Student: The target is a eukaryotic ribosomal protein/NADH dehydrogenase domain-containing protein.

Its sequence is MAARYAFANSLREVRFHLCSSSQASEAARTFIKRAYPTMKKHNPETPILIREATGVAPKVWARYAKGREVSEELSGLSDKEIEEKVSTIVRSDS

The starting minibinder is QVYADYNFPPNPEHAAEIFEIHRELFRNYELSPEELERRARRLLEEKGLADKAKVSVERDGNVITVKIIVDGNPYIQRIHIQ

Co-folded model of the target and the binder:
């Protein structure tokens, strides 16, 4: 497997928000179940935070050095599309 | 409003199974800590993990802390009510 989840040096934190019951979050939940072990194994010192709440759209945030943050909406995306967006954000030095 | 934060270990061999259990407890957060613990243990048994796992459920005010420890690896859920 390529080092798709080798986090950028500037990345300080990744956060995922999911709706507990909505179909819009199903792909994001599936992605997290599949990818979280790999992400954490390769980046044990980087916080990966997961929050589940009712009525929220699925979303990912990345926080970088110097207080920079980016986010991506995950609604309506396939597992593969979510993987591509997450891989881009965690490997970038925004 | 109710939300749950999840903190899983660096070597999360059983992450998928434990996440499903935590989500079931979140959907039923109104149960007592004792009932949440019993439900978690039942689900662990169904998944074949009961002999490897320890469960603790504690409530402090509006926060319920669920720890499921599998082979010494803690899977922590904090449910925030309100």
């Amino acid at each position: 497997m390529a080092a798709r989840y080798a986090f950028a040096n500037s990345l300080r934190e990744v956060r995922f928000h999911l709706c507990s019951s909505s179909q819009a979050s199903e792909a994001a939940r599936t992605f997290i179940k599949r990818a979280y072990p790999t992400m954490k194994k390769h980046n044990p010192e980087t916080p990966i935070l997961i929050r589940e709440a009712t009525g929220v759209a699925p979303k990912v945030w990345a926080r970088y050095a110097k207080g920079r943050e980016v986010s991506e909406e995950l609604s309506g995306l396939s597992d593969k599309e979510i993987e591509e967006k997450v891989s881009t954000i965690v490997r970038s030095d925004s | 409003q109710v939300y749950a934060d999840y903190n899983f270990p660096p070597n999360p061999e059983h992450a998928a199974e434990i996440f499903e259990i935590h989500r079931e407890l979140f959907r039923n957060y109104e149960l007592s800590p004792e009932e949440l613990e019993r439900r978690a243990r039942r689900l662990l048994e169904e998944k074949g993990l009961a002999d490897k796992a320890k469960v603790s459920v504690e409530r402090d005010g509006n926060v319920i802390t669920v720890k499921i420890i599998v082979d010494g690896n803690p899977y922590i859920q904090r449910i925030h009510i309100q």

Tutor: All structures here, and all judgements of whether a mutation helps or harms binding, are computed rather than measured.

Student: Is the binder variant p.Asn7Asp + p.Glu30Arg + p.Asn73Lys a downgrade from our template, the starting design?

Tutor: Loop residues Asn7 and Glu30 and strand residue Asn73 have no lasting contact with the target. Yes, it is a predicted downgrade. Its placement on the target is uncertain, and the contacts don't explain why.

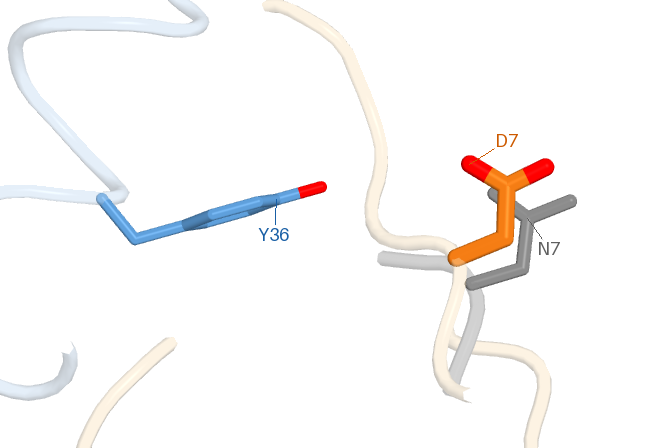
The binder's p.Asn7Asp is shown with target Tyr36, with the old side chain gray, the new one orange and the target blue. Only one of the repeated predictions is pictured each time, with dashes for its possible hydrogen bonds; some don't hold up in repeat predictions, and the text doesn't count them.

Student: How does p.Asp5Lys affect recognition of the target?

Tutor: Asp5, on the binder's first strand, forms a salt bridge with target Arg51. Predicted recognition suffers. No reliable bound arrangement emerges, plausibly because lysine replaces an attraction with two neighbouring positive charges.

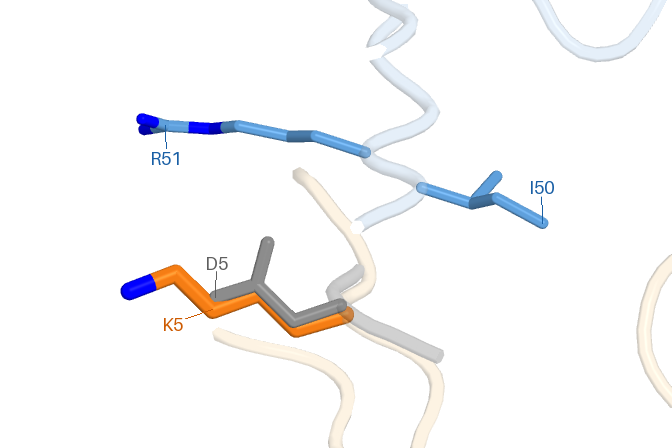
The p.Asp5Lys mutation is shown with target Ile50 and Arg51.

Student: Would p.Phe26Ser make the binder better?

Tutor: Phe26, on the binder's first helix, rests against target Ser20 and Glu52. Probably not; it looks worse in the prediction. Serine's contacts are uncertain, but it is probably too small to cover the same surface.

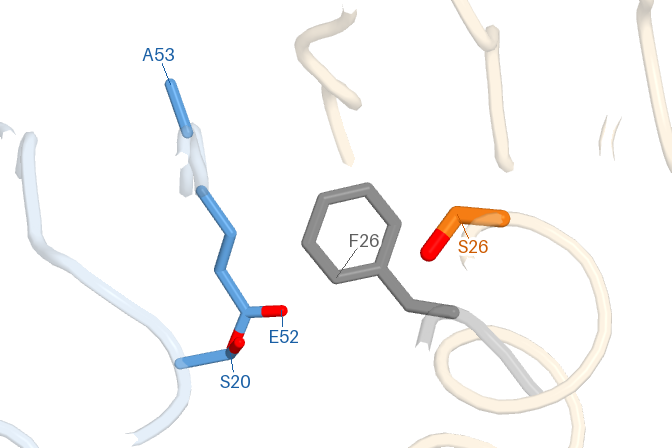
The p.Phe26Ser mutation is shown with target Ser20, Glu52 and Ala53.

Student: Should p.Pro9Val be considered a downgrade?

Tutor: Pro9, in a binder loop, only grazes target Lys40. Yes, a downgrade is predicted, with no clear binding position. With so little contact to lose, proline may matter more for restricting the loop's shape.

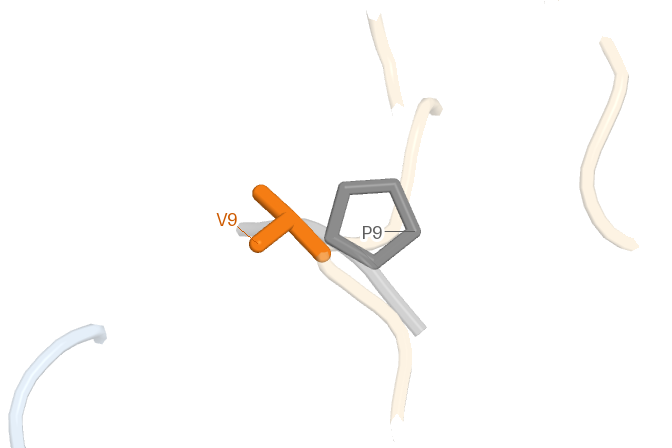
The p.Pro9Val variant is laid onto the template's pose, with no target residue close enough to draw.

Student: What does p.Pro10Trp do to recognition?

Tutor: Binder Pro10, in the same loop, brushes target Lys40, Lys41 and Pro44. Recognition is expected to suffer. The complex is poorly defined; tryptophan may be too bulky here, or the loop may miss proline's rigidity.

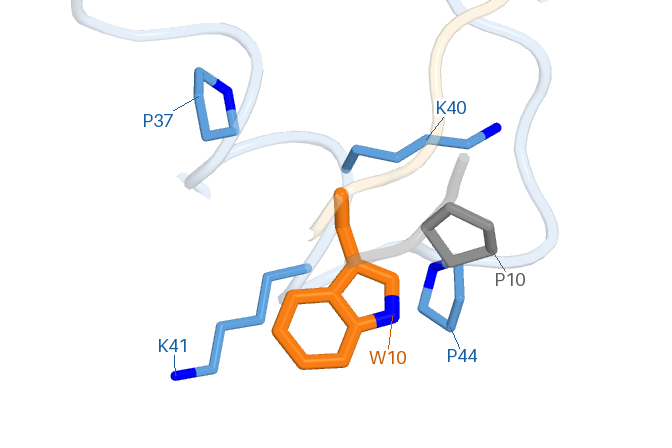
The p.Pro10Trp mutation is shown with target Pro37, Lys40, Lys41 and Pro44.

Student: Would p.Ala4Ile improve the binder?

Tutor: Ala4, on the binder's first strand, makes a backbone-to-backbone hydrogen bond with target Glu52. Probably not; the prediction is far worse, with no dependable placement. Isoleucine usually suits strands, but its branching close to the backbone might crowd this particular pairing.

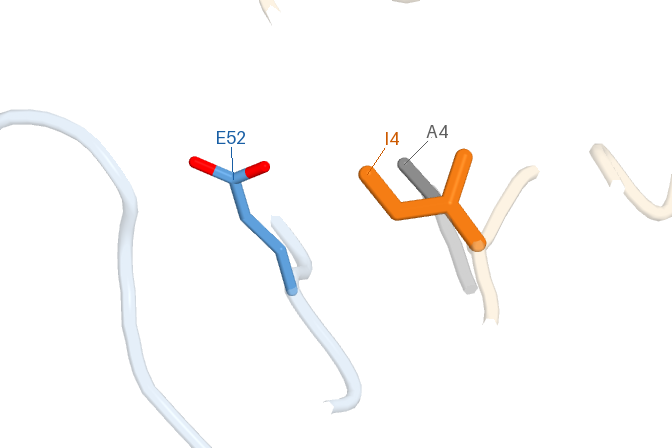
The p.Ala4Ile mutation is shown with target Glu52.

Student: Is p.Phe8Tyr + p.Glu20Tyr + p.Arg23Val a step down from the template?

Tutor: Binder Phe8 lies against target Tyr36. On the binder's helix, Glu20 touches and forms a salt bridge with target Lys33. Binder Arg23 bridges to target Glu52 and hydrogen-bonds to the backbone of target Ser20, though it sits near the target's like-charged Arg29. Yes, it is a large predicted step down. The new contacts are uncertain. Removing the salt bridges is a plausible cause, but no single mutation can be blamed.

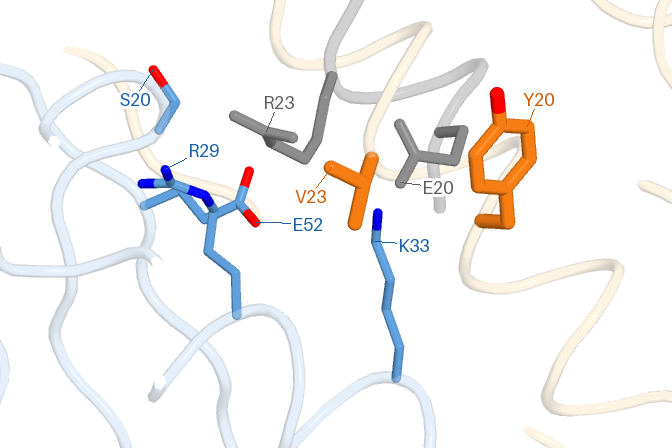
The p.Glu20Tyr + p.Arg23Val mutations are shown with target Ser20, Arg29, Lys33 and Glu52.

Student: Help me understand the effect of p.Ala4Tyr + p.Pro12Ser + p.Glu20Asp on recognition.

Tutor: The binder's Ala4 pairs with target Glu52, its loop residue Pro12 rests on target Tyr36 and Pro37, and its Glu20 bridges to target Lys33. Predicted recognition looks essentially the same, so the starting design remains the template.

Tyr4 keeps the backbone bond and adds packing and another hydrogen bond with Glu52. Ser12 only skims the target, while Asp20 keeps the salt bridge without the packing. Elsewhere, binder Asn7 gains contacts with target Tyr36 and Leu49, and binder Phe19 with target Ile32. Binder Arg23 loses its bond to target Ser20, and binder Phe26 its packing against Glu52. Gains and losses may cancel.

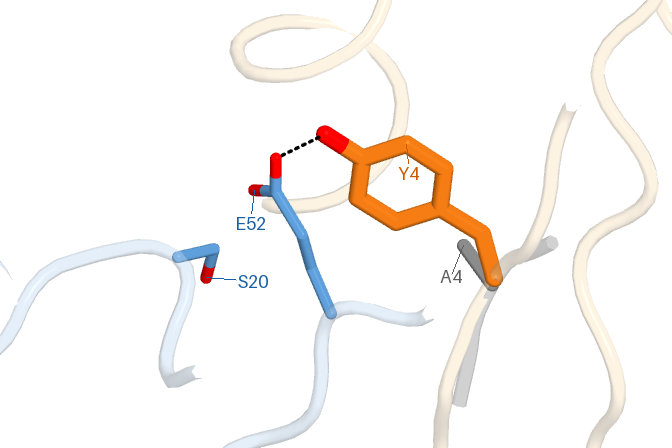
The p.Ala4Tyr mutation is shown with target Ser20 and Glu52.

Student: Would p.Asp5Ile make a better binder?

Tutor: Binder Asp5 is the salt-bridge partner of target Arg51. Probably not; it is predicted to be worse, and cannot be placed reliably. Since both a neutral and a positive replacement do harm, the negative charge itself seems valuable.

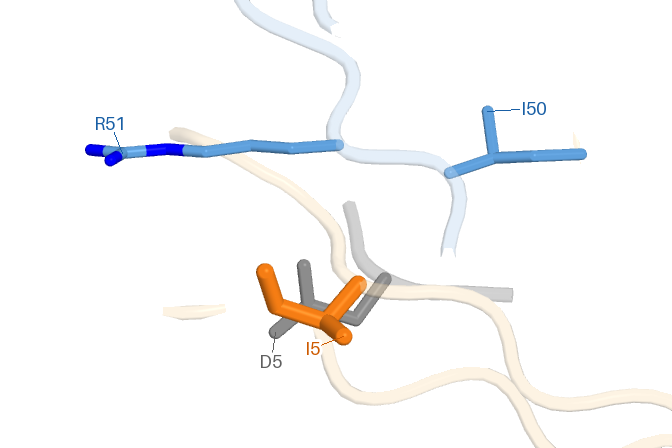
The p.Asp5Ile mutation is shown with target Ile50 and Arg51.

Student: Does p.Phe26Arg count as a downgrade?

Tutor: The binder's Phe26 ring lies against target Ser20 and Glu52. Yes, it is a computed downgrade. Arginine could in principle pair with Glu52, but no trustworthy arrangement appears. As with serine, a polar side chain seems a poor substitute for the ring.

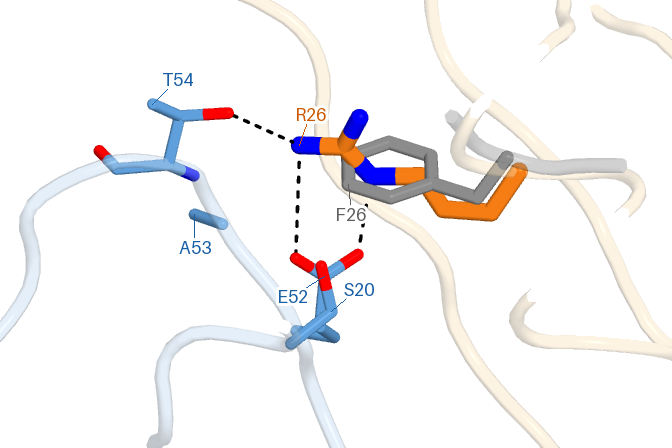
The p.Phe26Arg mutation is shown with target Ser20, Glu52, Ala53 and Thr54.

Student: How does recognition respond to p.Asn7Asp + p.Glu30Arg + p.Gln77Ile?

Tutor: Binder Asn7, Glu30 and Gln77, the last on the fourth strand, make no consistent target contact. Predicted recognition improves greatly, and this variant becomes the template.

The new residues make no consistent contact either. Binder Phe19 gains packing against target Ile32 and Tyr36, and binder Arg27 replaces Arg23 in bonding to the backbone of target Ser20. The benefit seems indirect, perhaps through isoleucine steadying its strand. Asp7 and Arg30 fare worse alongside Lys73, but no variant isolates any of these mutations, so the credit stays with the set.

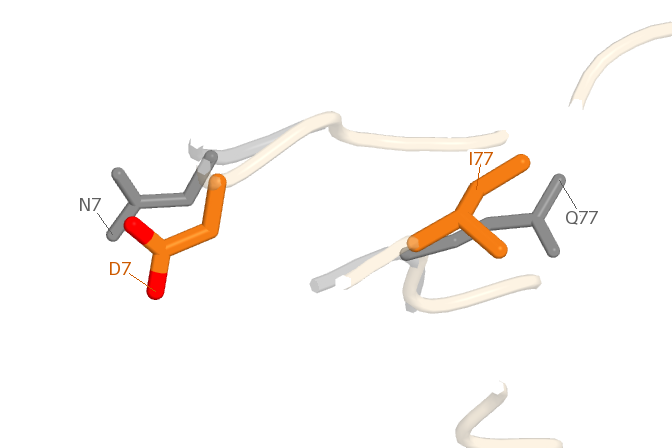
The p.Asn7Asp + p.Gln77Ile mutations are shown, with no target residue close enough to draw.

Student: Is p.Arg78Glu a downgrade from this new template?

Tutor: Arg78, also on the binder's fourth strand, has no stable target contact. No, it is a large predicted upgrade, and Glu78 joins the template.

Glu78 doesn't engage the target either, but binder Asp7 now hydrogen-bonds to target Tyr36, forms a salt bridge with target Lys40 and nestles against target Pro47. Binder Phe19, Glu20 and Arg23 lose packing against target Ile50, Lys33 and Glu52, respectively. The charge reversal may suit this lysine- and arginine-rich site or help the loop settle, though the contacts don't reveal how.

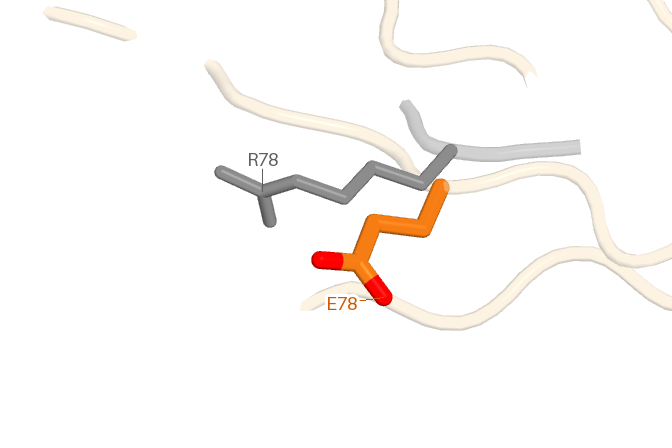
The p.Arg78Glu mutation is shown, with no target residue close enough to draw.

Student: Would p.Ala4Phe make the binder better?

Tutor: Binder Ala4 still bonds to the backbone of target Glu52. Probably not; it looks far worse in the prediction, with no settled binding position. Phenylalanine and isoleucine both lack tyrosine's hydroxyl, so bulk here may need a compensating hydrogen bond. That is tentative, because Tyr4 comes with other mutations on an earlier template.

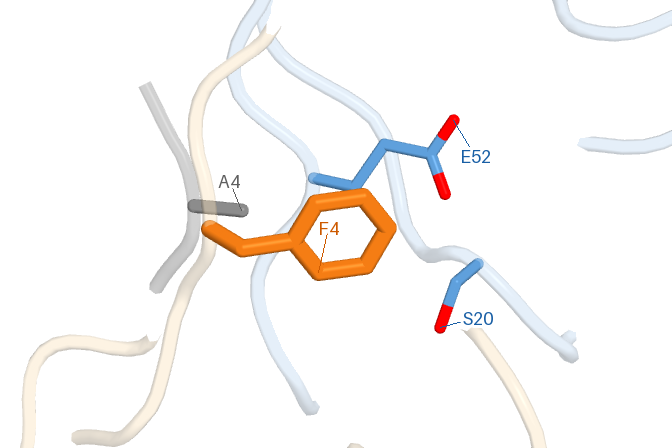
The p.Ala4Phe mutation is shown with target Ser20 and Glu52.

Student: Should I consider p.Tyr3Arg + p.Asp7Glu + p.Phe8Val a downgrade?

Tutor: On the binder's first strand, Tyr3 lies against target Arg51 and Ala53. Binder Asp7 bonds to the target's Tyr36, Lys40 and Ile48 backbone, and fits against its Pro47, Ile48 and Leu49. Binder Phe8 rests on Tyr36, with its backbone hydrogen-bonded to Tyr36 and Lys40. Yes, a large downgrade is predicted.

Arg3 keeps the packing but brings positive charge near Arg51. Glu7 has no lasting contact, and Val8 touches Tyr36 without the backbone bonds. Binder Pro12, Phe19 and Arg23 also lose some packing. Repulsion and a poorly seated loop could both contribute.

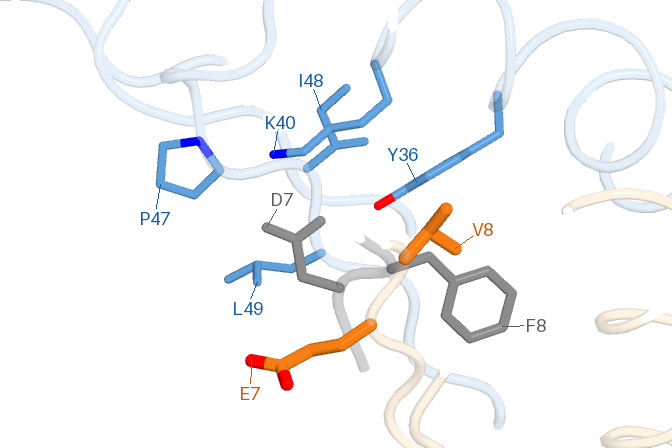
The p.Asp7Glu + p.Phe8Val mutations are shown with target Tyr36, Lys40, Pro47, Ile48 and Leu49.

Student: What is the effect of p.Asp7His + p.Phe8Leu + p.Pro10Lys on recognition?

Tutor: Binder Asp7 and Phe8 hold the loop against target Tyr36 and Lys40, while binder Pro10 meets target Pro44. Predicted recognition suffers greatly.

His7 makes no persistent contact, and Leu8 keeps only the packing against Tyr36. Lys10 gains a salt bridge with target Glu45, binder Val2 gains a backbone bond with target Thr54, and the binder's helix recovers some packing. These additions apparently cannot replace the loop's hydrogen-bond network.

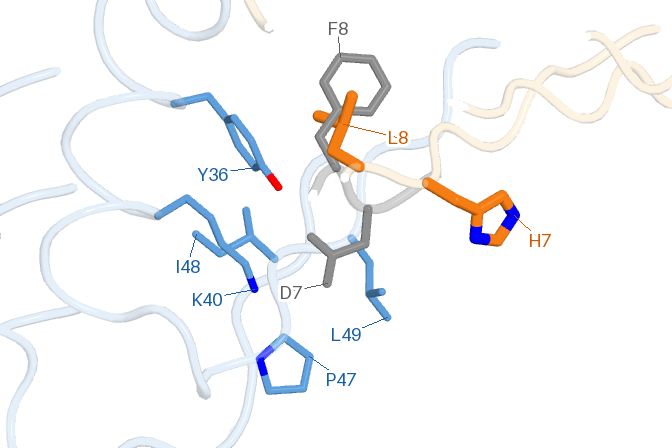
The p.Asp7His + p.Phe8Leu mutations are shown with target Tyr36, Lys40, Pro47, Ile48 and Leu49.

Student: Would p.Asp7Glu + p.Pro10Lys + p.Phe26Gln improve on the template?

Tutor: Binder Asp7 engages target Tyr36, Lys40 and Pro47 through Leu49, and binder Pro10 meets target Pro44. Binder Phe26 now only brushes target Ser20, Glu52 and Thr54. Probably not; the prediction is far worse.

Glu7 keeps only the Lys40 salt bridge and Leu49 contact, and binder Phe8 loses its backbone bond to Lys40. Lys10 touches Pro44 and bridges to target Glu45, while Gln26 stays peripheral. Glutamate may be too long for aspartate's niche, though its effect isn't isolated.

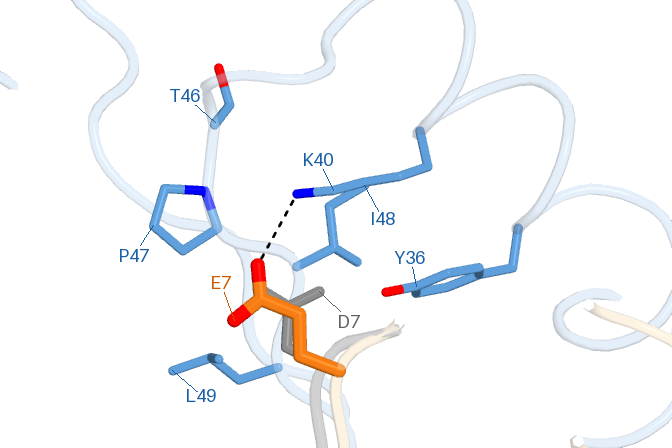
The p.Asp7Glu mutation is shown with target Tyr36, Lys40 and Thr46 through Leu49.

Student: Is p.Tyr3Gln a downgrade?

Tutor: Binder Tyr3 lies across target Arg51 and Ala53. Yes, a large one is predicted, and the bound arrangement becomes uncertain. Glutamine, like arginine, lacks the broad aromatic face that probably suits this patch.

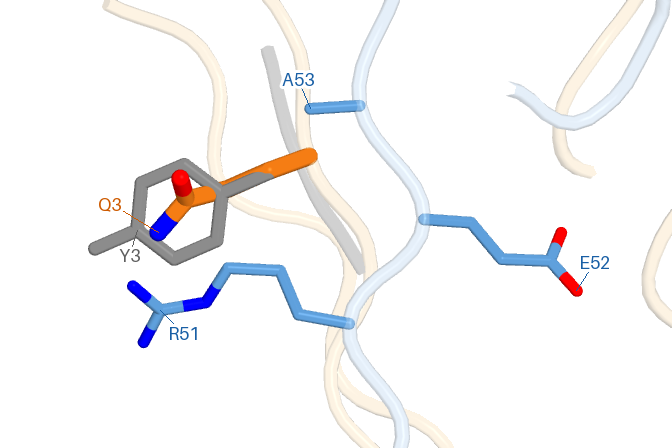
The p.Tyr3Gln mutation is shown with target Arg51, Glu52 and Ala53.

Student: How well does the binder recognise the target with p.Tyr3Glu + p.Phe8Trp + p.Phe26Thr?

Tutor: The binder's Tyr3 covers target Arg51 and Ala53, its Phe8 engages target Tyr36 and Lys40, and its Phe26 makes only glancing contact. Recognition is predicted to suffer greatly. No new contacts can be assigned with confidence. Losing the Tyr3 ring may be enough, given the glutamine result, but the other mutations could contribute.

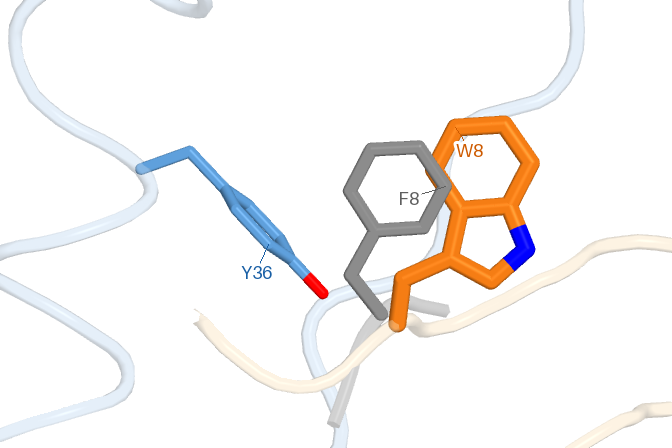
The p.Phe8Trp mutation is shown with target Tyr36.

Student: Which design comes out best overall?

Tutor: The template carrying p.Asn7Asp + p.Glu30Arg + p.Gln77Ile + p.Arg78Glu is predicted to be far better than the start, with a confidently modelled interface.

Its sequence is QVYADYDFPPNPEHAAEIFEIHRELFRNYRLSPEELERRARRLLEEKGLADKAKVSVERDGNVITVKIIVDGNPYIIEIHIQ

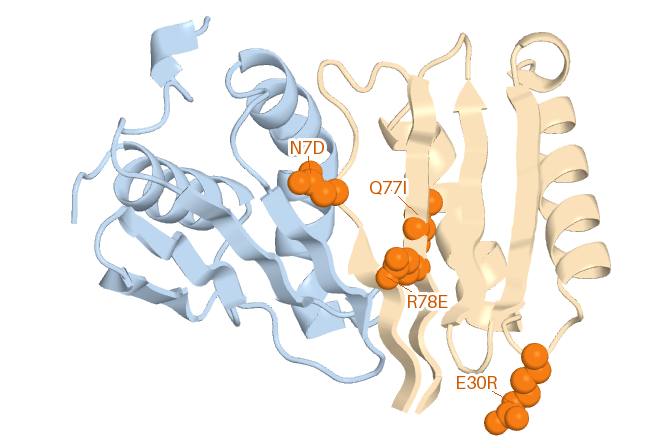
The whole final complex is shown with the target pale blue, the binder pale orange and the side chains that differ from the start as orange spheres.

Student: What does this target want from a binder?

Tutor: The predictions favor a binder strand paired with the target's strand, through backbone bonds from binder Ala4 to target Glu52 and from binder Tyr6 to target Ile50. Along it, they favor an aromatic Tyr3 and an acidic Asp5 beside target Arg51, with a small residue the safest choice at position 4.

In the following binder loop, they favor the short, acidic Asp7 and the aromatic Phe8 against target Tyr36 and Lys40, followed by prolines at 9 and 10. The binder's helix supplies hydrophobic Phe19 against target Ile32 and Lys33, and positive Arg23 for target Glu52. Binder Phe26 seems worth keeping despite its light final contact. Away from the interface, the predictions favor Glu78, and Arg30 and Ile77 as a set with Asp7.

They disfavor purely hydrophobic bulk at binder position 4, removing the charge at 5, losing the rings at 3 or 26, and trading the loop's hydrogen bonds for a new salt bridge nearby.